# Substitutions in a nanobody designed against a DUF559 domain-containing protein

The target is a DUF559 domain-containing protein from Pseudomonadota.

Target sequence: MFTPFHPDMKLKAKSLRKNMTEPEKKLWFGYLRYAKAKFLRQKPIESYIVDFYCSSKKLVIELDGDSHFLTQEAINKDLKRDKILQEKYEIKVLRFLNSEVVSNFDGVCEEIERWIK

Starting nanobody, numbered sequentially: EVQLVESGGGLVQPGGSLRLSCAASGRTDRINLIGWFRQAPGQEREFVALITWNLGTTDYSDSAKGRFTISRDNAKNTVYLQMNSLKPEDTGVYFCAAFIIRLNPKVYWGQGTQVTVSS

Predicted structure:
Amino acid sequence: MFTPFHPDMKLKAKSLRKNMTEPEKKLWFGYLRYAKAKFLRQKPIESYIVDFYCSSKKLVIELDGDSHFLTQEAINKDLKRDKILQEKYEIKVLRFLNSEVVSNFDGVCEEIERWIK
Amino acid sequence: EVQLVESGGGLVQPGGSLRLSCAASGRTDRINLIGWFRQAPGQEREFVALITWNLGTTDYSDSAKGRFTISRDNAKNTVYLQMNSLKPEDTGVYFCAAFIIRLNPKVYWGQGTQVTVSS
């Protein structure tokens, strides 16, 4: 699926791929790179960079720290972004907390598997 | 729809303790996490603690860590915030919030309960 992006995002996405957080590294190297559907890391889409993207399933996976959900502004920003991705590209966004990846890795992977079967 | 009712607030002296309750009803099967937040007059609402609904994993703000404990009673759909060693700067309205984050994020807020720590 073709997903256009701002040119500035290519350089930022490259930097983010080199500087993954520890939960992102755990999910990528422990599961996603070996999953039955192909995922890309730090994929730019429009003015956004998504943590993990599977084009064949139209699925974005986002890992969020605890500070991400702590304001109404952040919640509203997520709602707006997810609406654009769904309406323009039919992309679903599946979110997990960093703590879930650290403390229940198998549970996170099982949930993702339900979406990529 | 998720509905949240907070209780347990009150007036307490510095060094005292309170236990807040957040009773959830409605589509509680959709909840991914519950958080406690607080707001002093003229301030933005700030994060205090969270607990994931199914896993029970927890996280705390720096100001809460070591003094506050969030927990869940699975049978009662109720989340608790045990607040120990209370300080005047803990004064504010405490809200619980239920987050549906897995798909199409939504947040539901309770009405809040007042906590006052007199100096």

All structures and changes in binding described here come from computation, not experiment.

## I101M and R102Q

The starting nanobody serves as the baseline. In its CDR3, I101 rests against target F69, R95 and L97, while R102 lies along L94 and F96, hydrogen-bonds to the R95 backbone and forms a salt bridge with E100. With methionine and glutamine in their places, predicted binding is greatly reduced. The mutant cannot be placed reliably, so the loss of charge and the change of shape remain only possible causes.

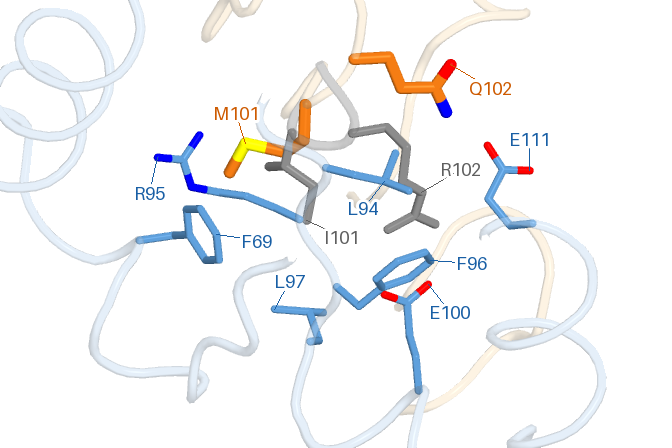
I101M and R102Q overlaid on the baseline pose near target F69, R95 and E100, with old side chains gray, new ones orange and target residues blue. These views use one predicted model apiece and draw its polar contacts as dashes; the description keeps to bonds found in a majority of the models.

## L50Q and I101V

CDR2 residue L50, which touches target D66, becomes glutamine, and I101 is shortened to valine. The mutant underperforms in silico. Q50 hydrogen-bonds to the D66 backbone, but V101 reaches only F69, suggesting that the new bond does not repay the lost packing against target R95 and L97.

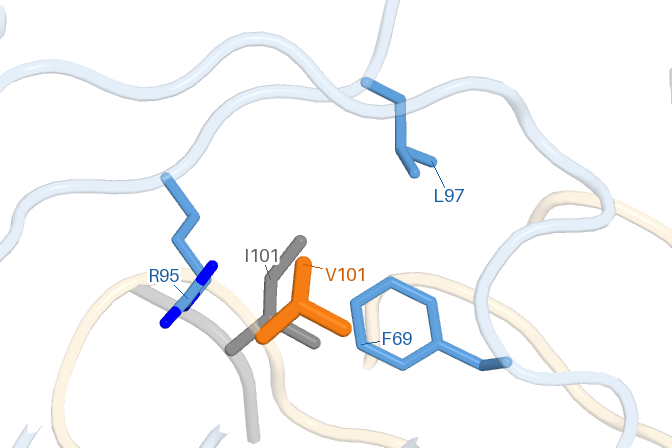
I101V beside target F69, R95 and L97.

## T52D and I101F

Aspartate replaces T52, a CDR2 residue that grazes target L97 and S99, and phenylalanine replaces the well-packed I101. The pair is computed to be highly unfavorable. No dependable binding mode emerges, though a charge beside L97 and a bulky ring at binder position 101 are both plausible liabilities.

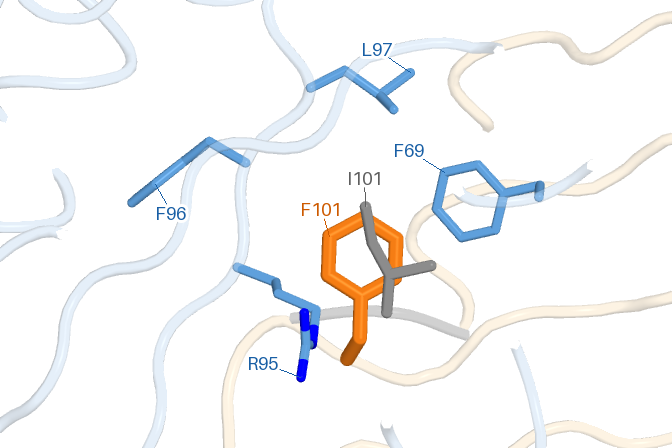
I101F with target F69, R95, F96 and L97.

## I101F and R102I

The same phenylalanine is now combined with isoleucine in place of R102, the nanobody's salt-bridge partner for target E100. Predicted binding is reduced. The pose is again uncertain, leaving the contribution of each substitution unresolved.

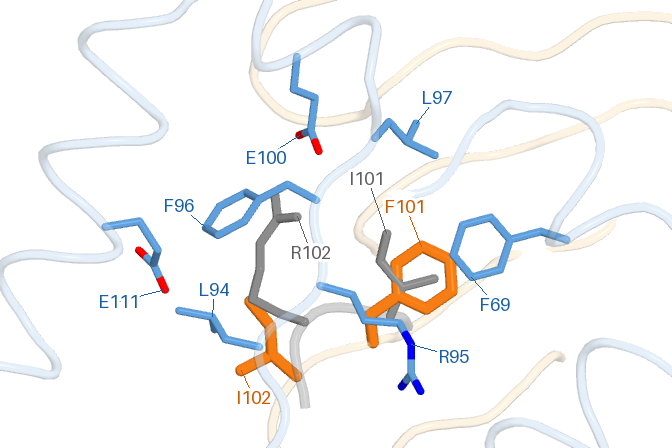
I101F and R102I superimposed on the baseline pose, near target F69, R95, F96 and E100.

## R102I and P105W

Here R102I accompanies tryptophan at CDR3 residue P105, which sits against target D78 and L79. The mutant underperforms by a wide margin in silico. Its orientation is not established, but exchanging a small, rigid proline for the largest side chain could disturb a loop that has also lost its arginine.

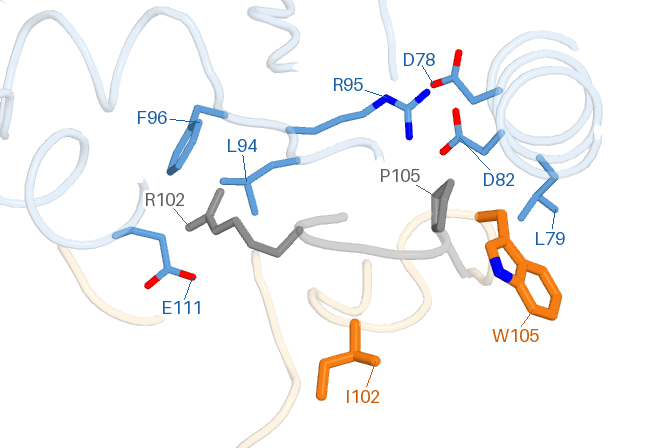
R102I and P105W overlaid on the baseline pose, with target D78, L79, R95 and F96.

## T52V and F99I

Binder T52, at the edge of target L97 and S99, becomes valine, while CDR3 residue F99, in contact with target F69 and I75, becomes isoleucine. Predicted binding is improved, and this mutant becomes the baseline. V52 now packs against L97, and I99 retains F69 but not I75. Swapping a hydroxyl for a methyl group should suit a leucine neighbor, although neither substitution is tested alone.

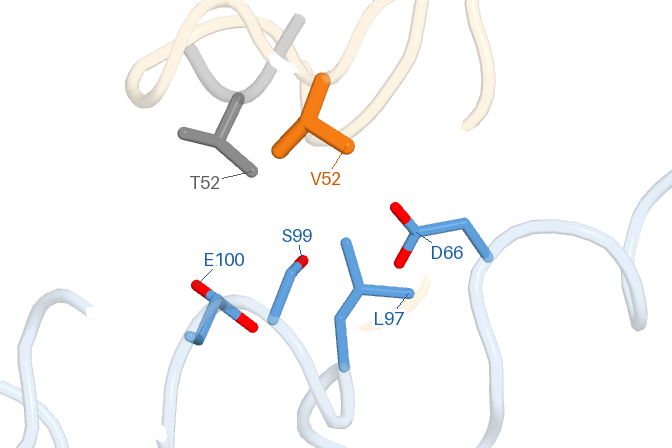
T52V among target D66, L97, S99 and E100.

## N32Y and L55T

Tyrosine replaces CDR1 residue N32, which has no persistent contact, and threonine replaces CDR2 residue L55, which leans on target S99, E100 and S103. The combination is computed to be strongly unfavorable. Without a trustworthy pose, one can only suggest that threonine is too short for this helix or that tyrosine crowds the interface.

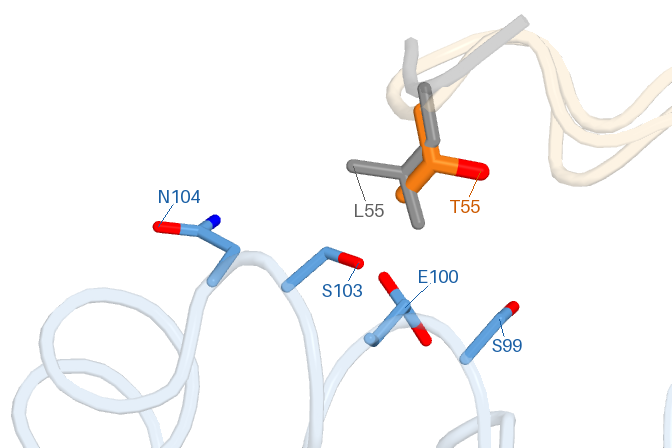
L55T superimposed on the baseline pose beside target S99, E100, S103 and N104.

## R102F and V107L

Binder R102, paired with target E100 and the R95 backbone, becomes phenylalanine, and CDR3 residue V107, which touches target I75, becomes leucine. The mutant underperforms the baseline in silico. F102 keeps L94, F96 and the backbone pairing with R95 and reaches E111, while L107 adds Q72. The arginine's salt bridge and side-chain hydrogen bond are gone, however, and nonpolar contact apparently does not replace them.

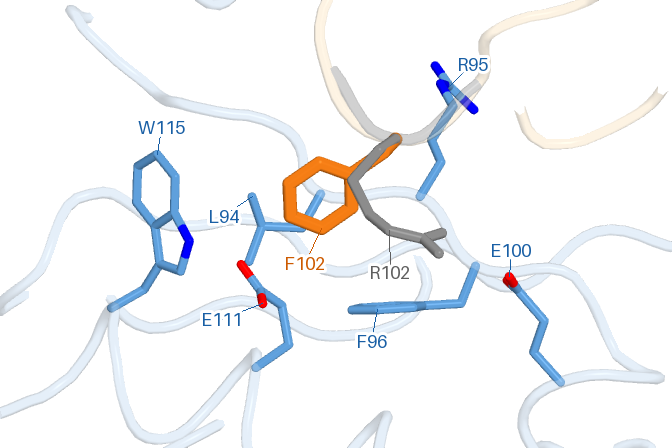
R102F with target L94, R95, F96, E100 and E111.

## V52D and T57R

Aspartate replaces V52, packed against target L97, and arginine replaces CDR2 residue T57, which skims target D66 and S99. Predicted binding is sharply reduced. R57 contacts both and forms a salt bridge with D66, but D52 hardly meets L97, and binder L103 loses target L94. Both mutants carrying D52 fare badly, consistent with a preference for a nonpolar group there.

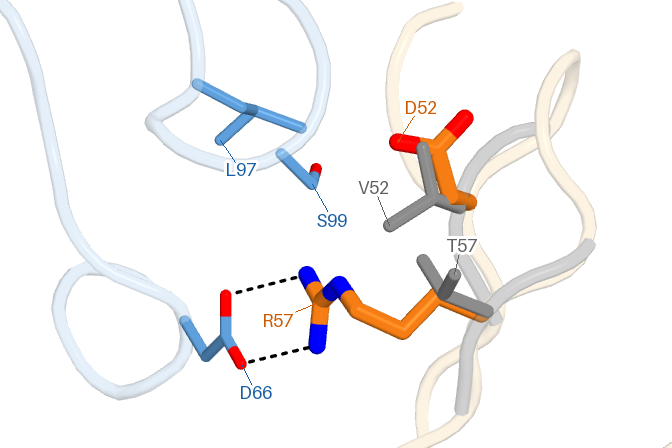
V52D and T57R near target D66, L97 and S99.

## T57G and I101L

The lightly engaged T57 becomes glycine, and I101, now touching target F69, R95, F96 and L97, becomes leucine. These substitutions are computed to be very unfavorable. G57 makes no lasting contact, and L101 loses F96. The backbone bond to target R95 passes from binder R102 to L101, while L103 leaves target L94 for K92 and V93. This suggests that CDR3 slips along the target strand, although glycine may also loosen CDR2.

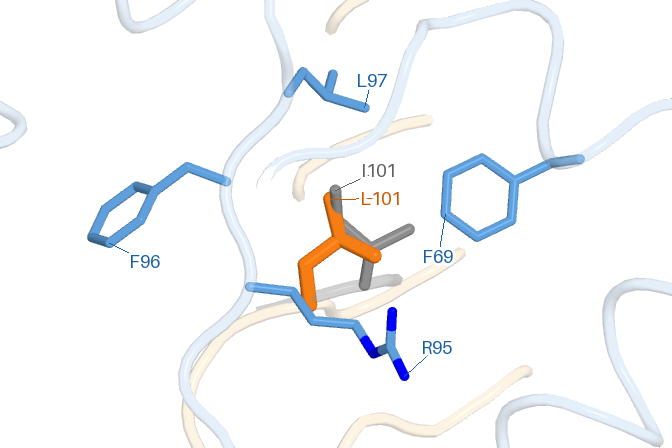
I101L against target F69, R95, F96 and L97.

## L50Y and V107R

Binder L50, next to target D66, becomes tyrosine, and V107, next to target I75, becomes arginine. The mutant outperforms in silico and is the new baseline. Y50 spans D66 and L70. R107 lies along T71, Q72 and I75 and hydrogen-bonds to Q72 and the L70 backbone, while binder P105 gains F69 and I75. Both longer side chains seem to extend coverage of this helical region, and their contributions cannot be separated.

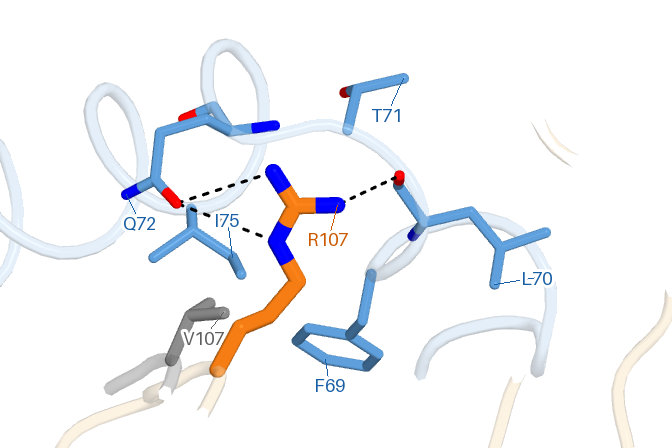
V107R beside target F69, L70, T71, Q72 and I75.

## N104E and P105R

In CDR3, glutamate replaces N104, which only brushes target L79, and arginine replaces P105, now seated against target F69, I75 and R95. Predicted binding is reduced. E104 finds no stable partner. R105 forms a salt bridge with D78 but leaves F69 and I75 and approaches the positive R95, so repulsion and lost packing may outweigh the new pairing.

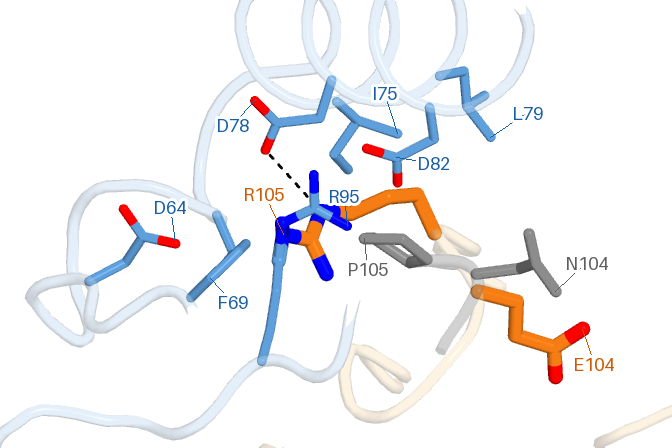
N104E and P105R near target I75, D78, L79 and R95.

## I99G and P105V

Binder I99, which covers target F69, becomes glycine, and P105, between target F69, I75 and R95, becomes valine. The mutant falls far short of the baseline in silico. G99 scarcely reaches F69, V105 loses it, and R107 no longer packs against target T71 and Q72. Uncovering the F69 ring is a likely cost, even though R107 gains a bond to its backbone.

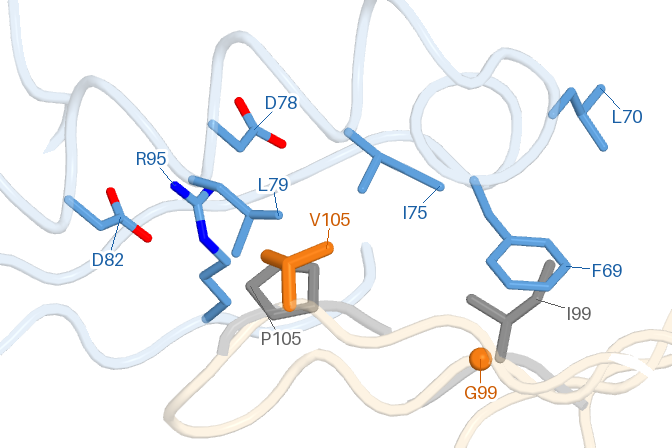
I99G and P105V with target F69, I75 and R95.

## N32K and L33T

In CDR1, lysine replaces N32, now just within reach of target L97 and E100, and threonine replaces L33, which contacts target D66 and L97. Predicted binding is greatly reduced. K32 gains a salt bridge with E100, but T33 largely withdraws from both partners. The charge pair probably cannot compensate for the missing leucine.

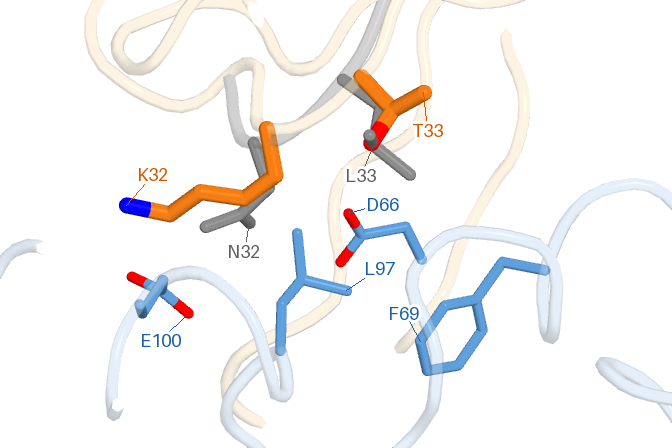
N32K and L33T near target D66, F69, L97 and E100.

## N32E and L103Y

Binder N32, near target L97 and E100, becomes glutamate, while CDR3 residue L103, against target L94 and W115, becomes tyrosine. The pair is computed to be highly unfavorable. Y103 keeps those contacts and hydrogen-bonds to E111, but E32 places a negative charge near E100. Repulsion is a plausible cause, although the tyrosine is not thereby cleared.

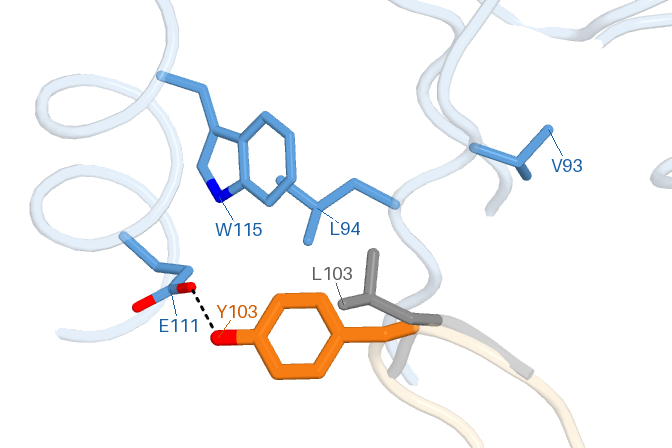
L103Y beside target V93, L94, E111 and W115.

## I101L and P105A

Leucine and alanine replace binder I101 and P105, which both contact target F69 and R95. The mutant underperforms severely in silico. L101 again bonds to the R95 backbone but loses F69 and F96, and A105 only grazes L79, D82 and R95. Binder R107 also loses its bond to target L70. The isoleucine's branching and the proline's ring may together hold CDR3 in shape.

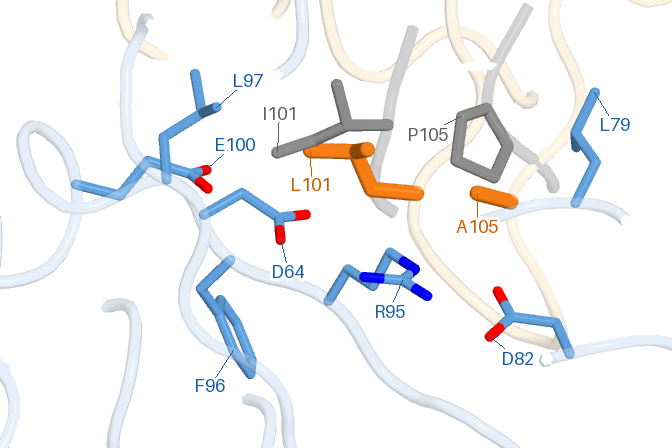
I101L and P105A with target L79, D82, R95, F96 and L97.

## P105Y and R107S

Binder P105, against target F69, I75 and R95, becomes tyrosine, and R107, bonded to target L70 and Q72, becomes serine. Predicted binding is reduced substantially. Y105 trades R95 for L79, while S107 makes no consistent contact. Serine appears too short to stand in for arginine.

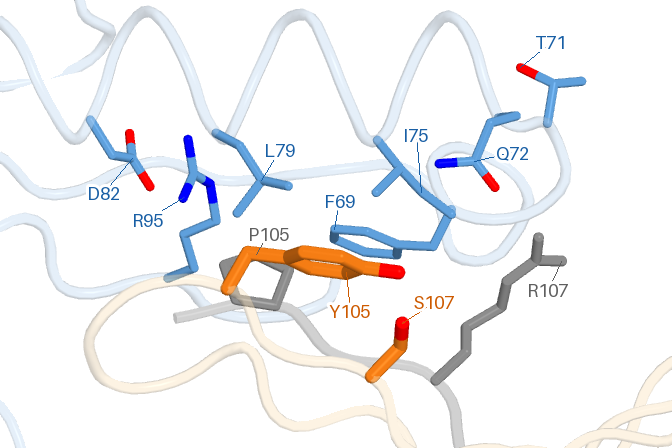
P105Y and R107S near target F69, Q72, I75 and L79.

## I99W and R107Q

Tryptophan replaces I99, on target F69, and glutamine replaces R107, which runs from target L70 to I75. The change is computed to be unfavorable. W99 contacts F69, L70 and I75 and bonds to the F69 backbone. Q107 retains I75 and the Q72 hydrogen bond but loses L70 and T71, and binder P105 loses I75. The ring's added contacts seemingly do not offset these losses.

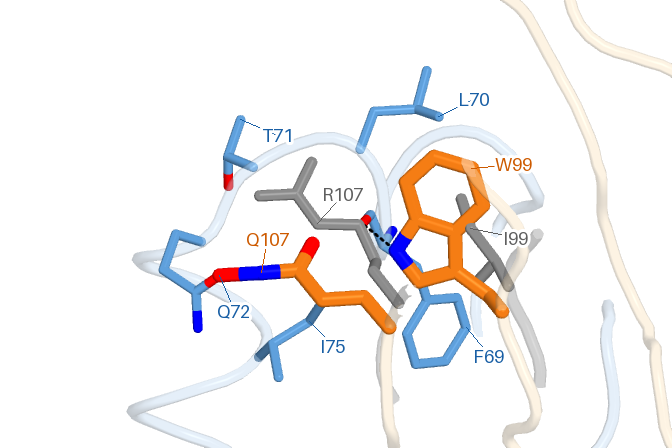
I99W and R107Q among target F69, L70, T71, Q72 and I75.

## N32T and T57S

Threonine replaces binder N32, at the margin of target L97 and E100, and serine replaces T57, in marginal contact with target D66. The mutant outperforms in silico and becomes the baseline. T32 packs against L97, S57 has no regular partner, and binder L33 moves from target D66 to F69. A small, uncharged residue with a methyl group may suit L97, while the contacts explain no benefit from serine.

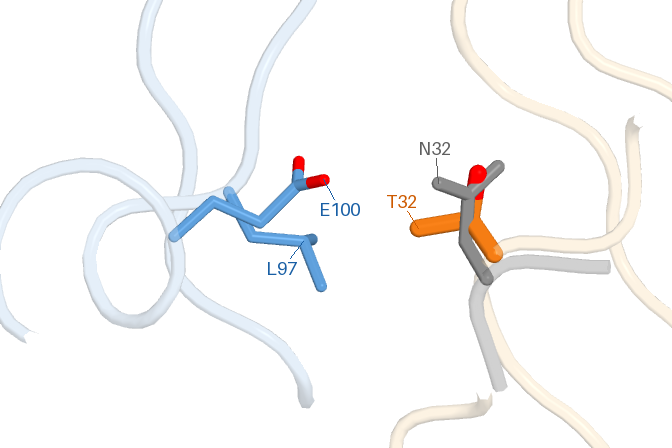
N32T beside target L97 and E100.

## The resulting nanobody

The best design overall carries N32T, L50Y, T52V, T57S, F99I and V107R. Its predicted binding is greatly improved over the start, and its interface is modelled with confidence.

Final sequence: EVQLVESGGGLVQPGGSLRLSCAASGRTDRITLIGWFRQAPGQEREFVAYIVWNLGSTDYSDSAKGRFTISRDNAKNTVYLQMNSLKPEDTGVYFCAAIIIRLNPKRYWGQGTQVTVSS

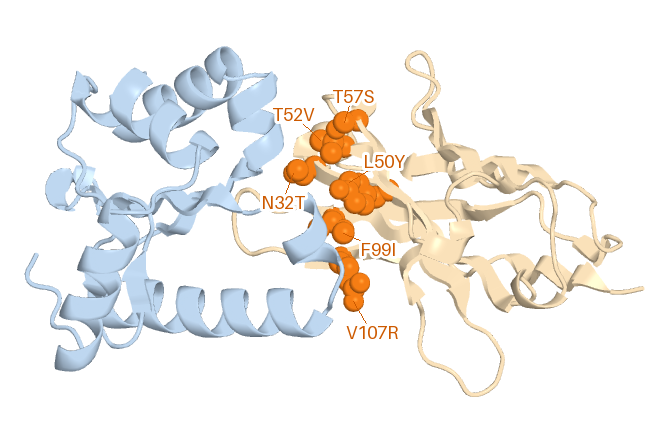
The final complex, with the target pale blue, the nanobody pale orange and side chains that differ from the start as orange spheres.

## What the predictions favor against this target

The predictions favor a CDR3 anchored along the target strand from L94 to L97. Binder I101 fits between F69 and this strand, and R102 combines backbone pairing at R95 with salt bridges to E100 and E111. Binder L103 covers target L94 and W115, and P105 sits against F69 and R95. Every mutant altering I101, R102 or P105 underperforms, even with a close analogue, though each carries a second substitution.

Around target L97, the preference is for compact, uncharged side chains such as binder T32, L33 and V52, with L55 covering the neighboring helix. The target region from D66 to I75 favors isoleucine at binder position 99, tyrosine at 50 and a long, hydrogen-bonding arginine at 107, while framework residues F37 and F47 cover target L70.

The predictions disfavor acidic residues near target L97 and E100, a positive charge beside R95, and side chains too short to cover F69. New salt bridges from binder positions 32, 57 and 105 all occur in mutants that underperform, which argues against gaining a charge pair at the expense of nonpolar packing.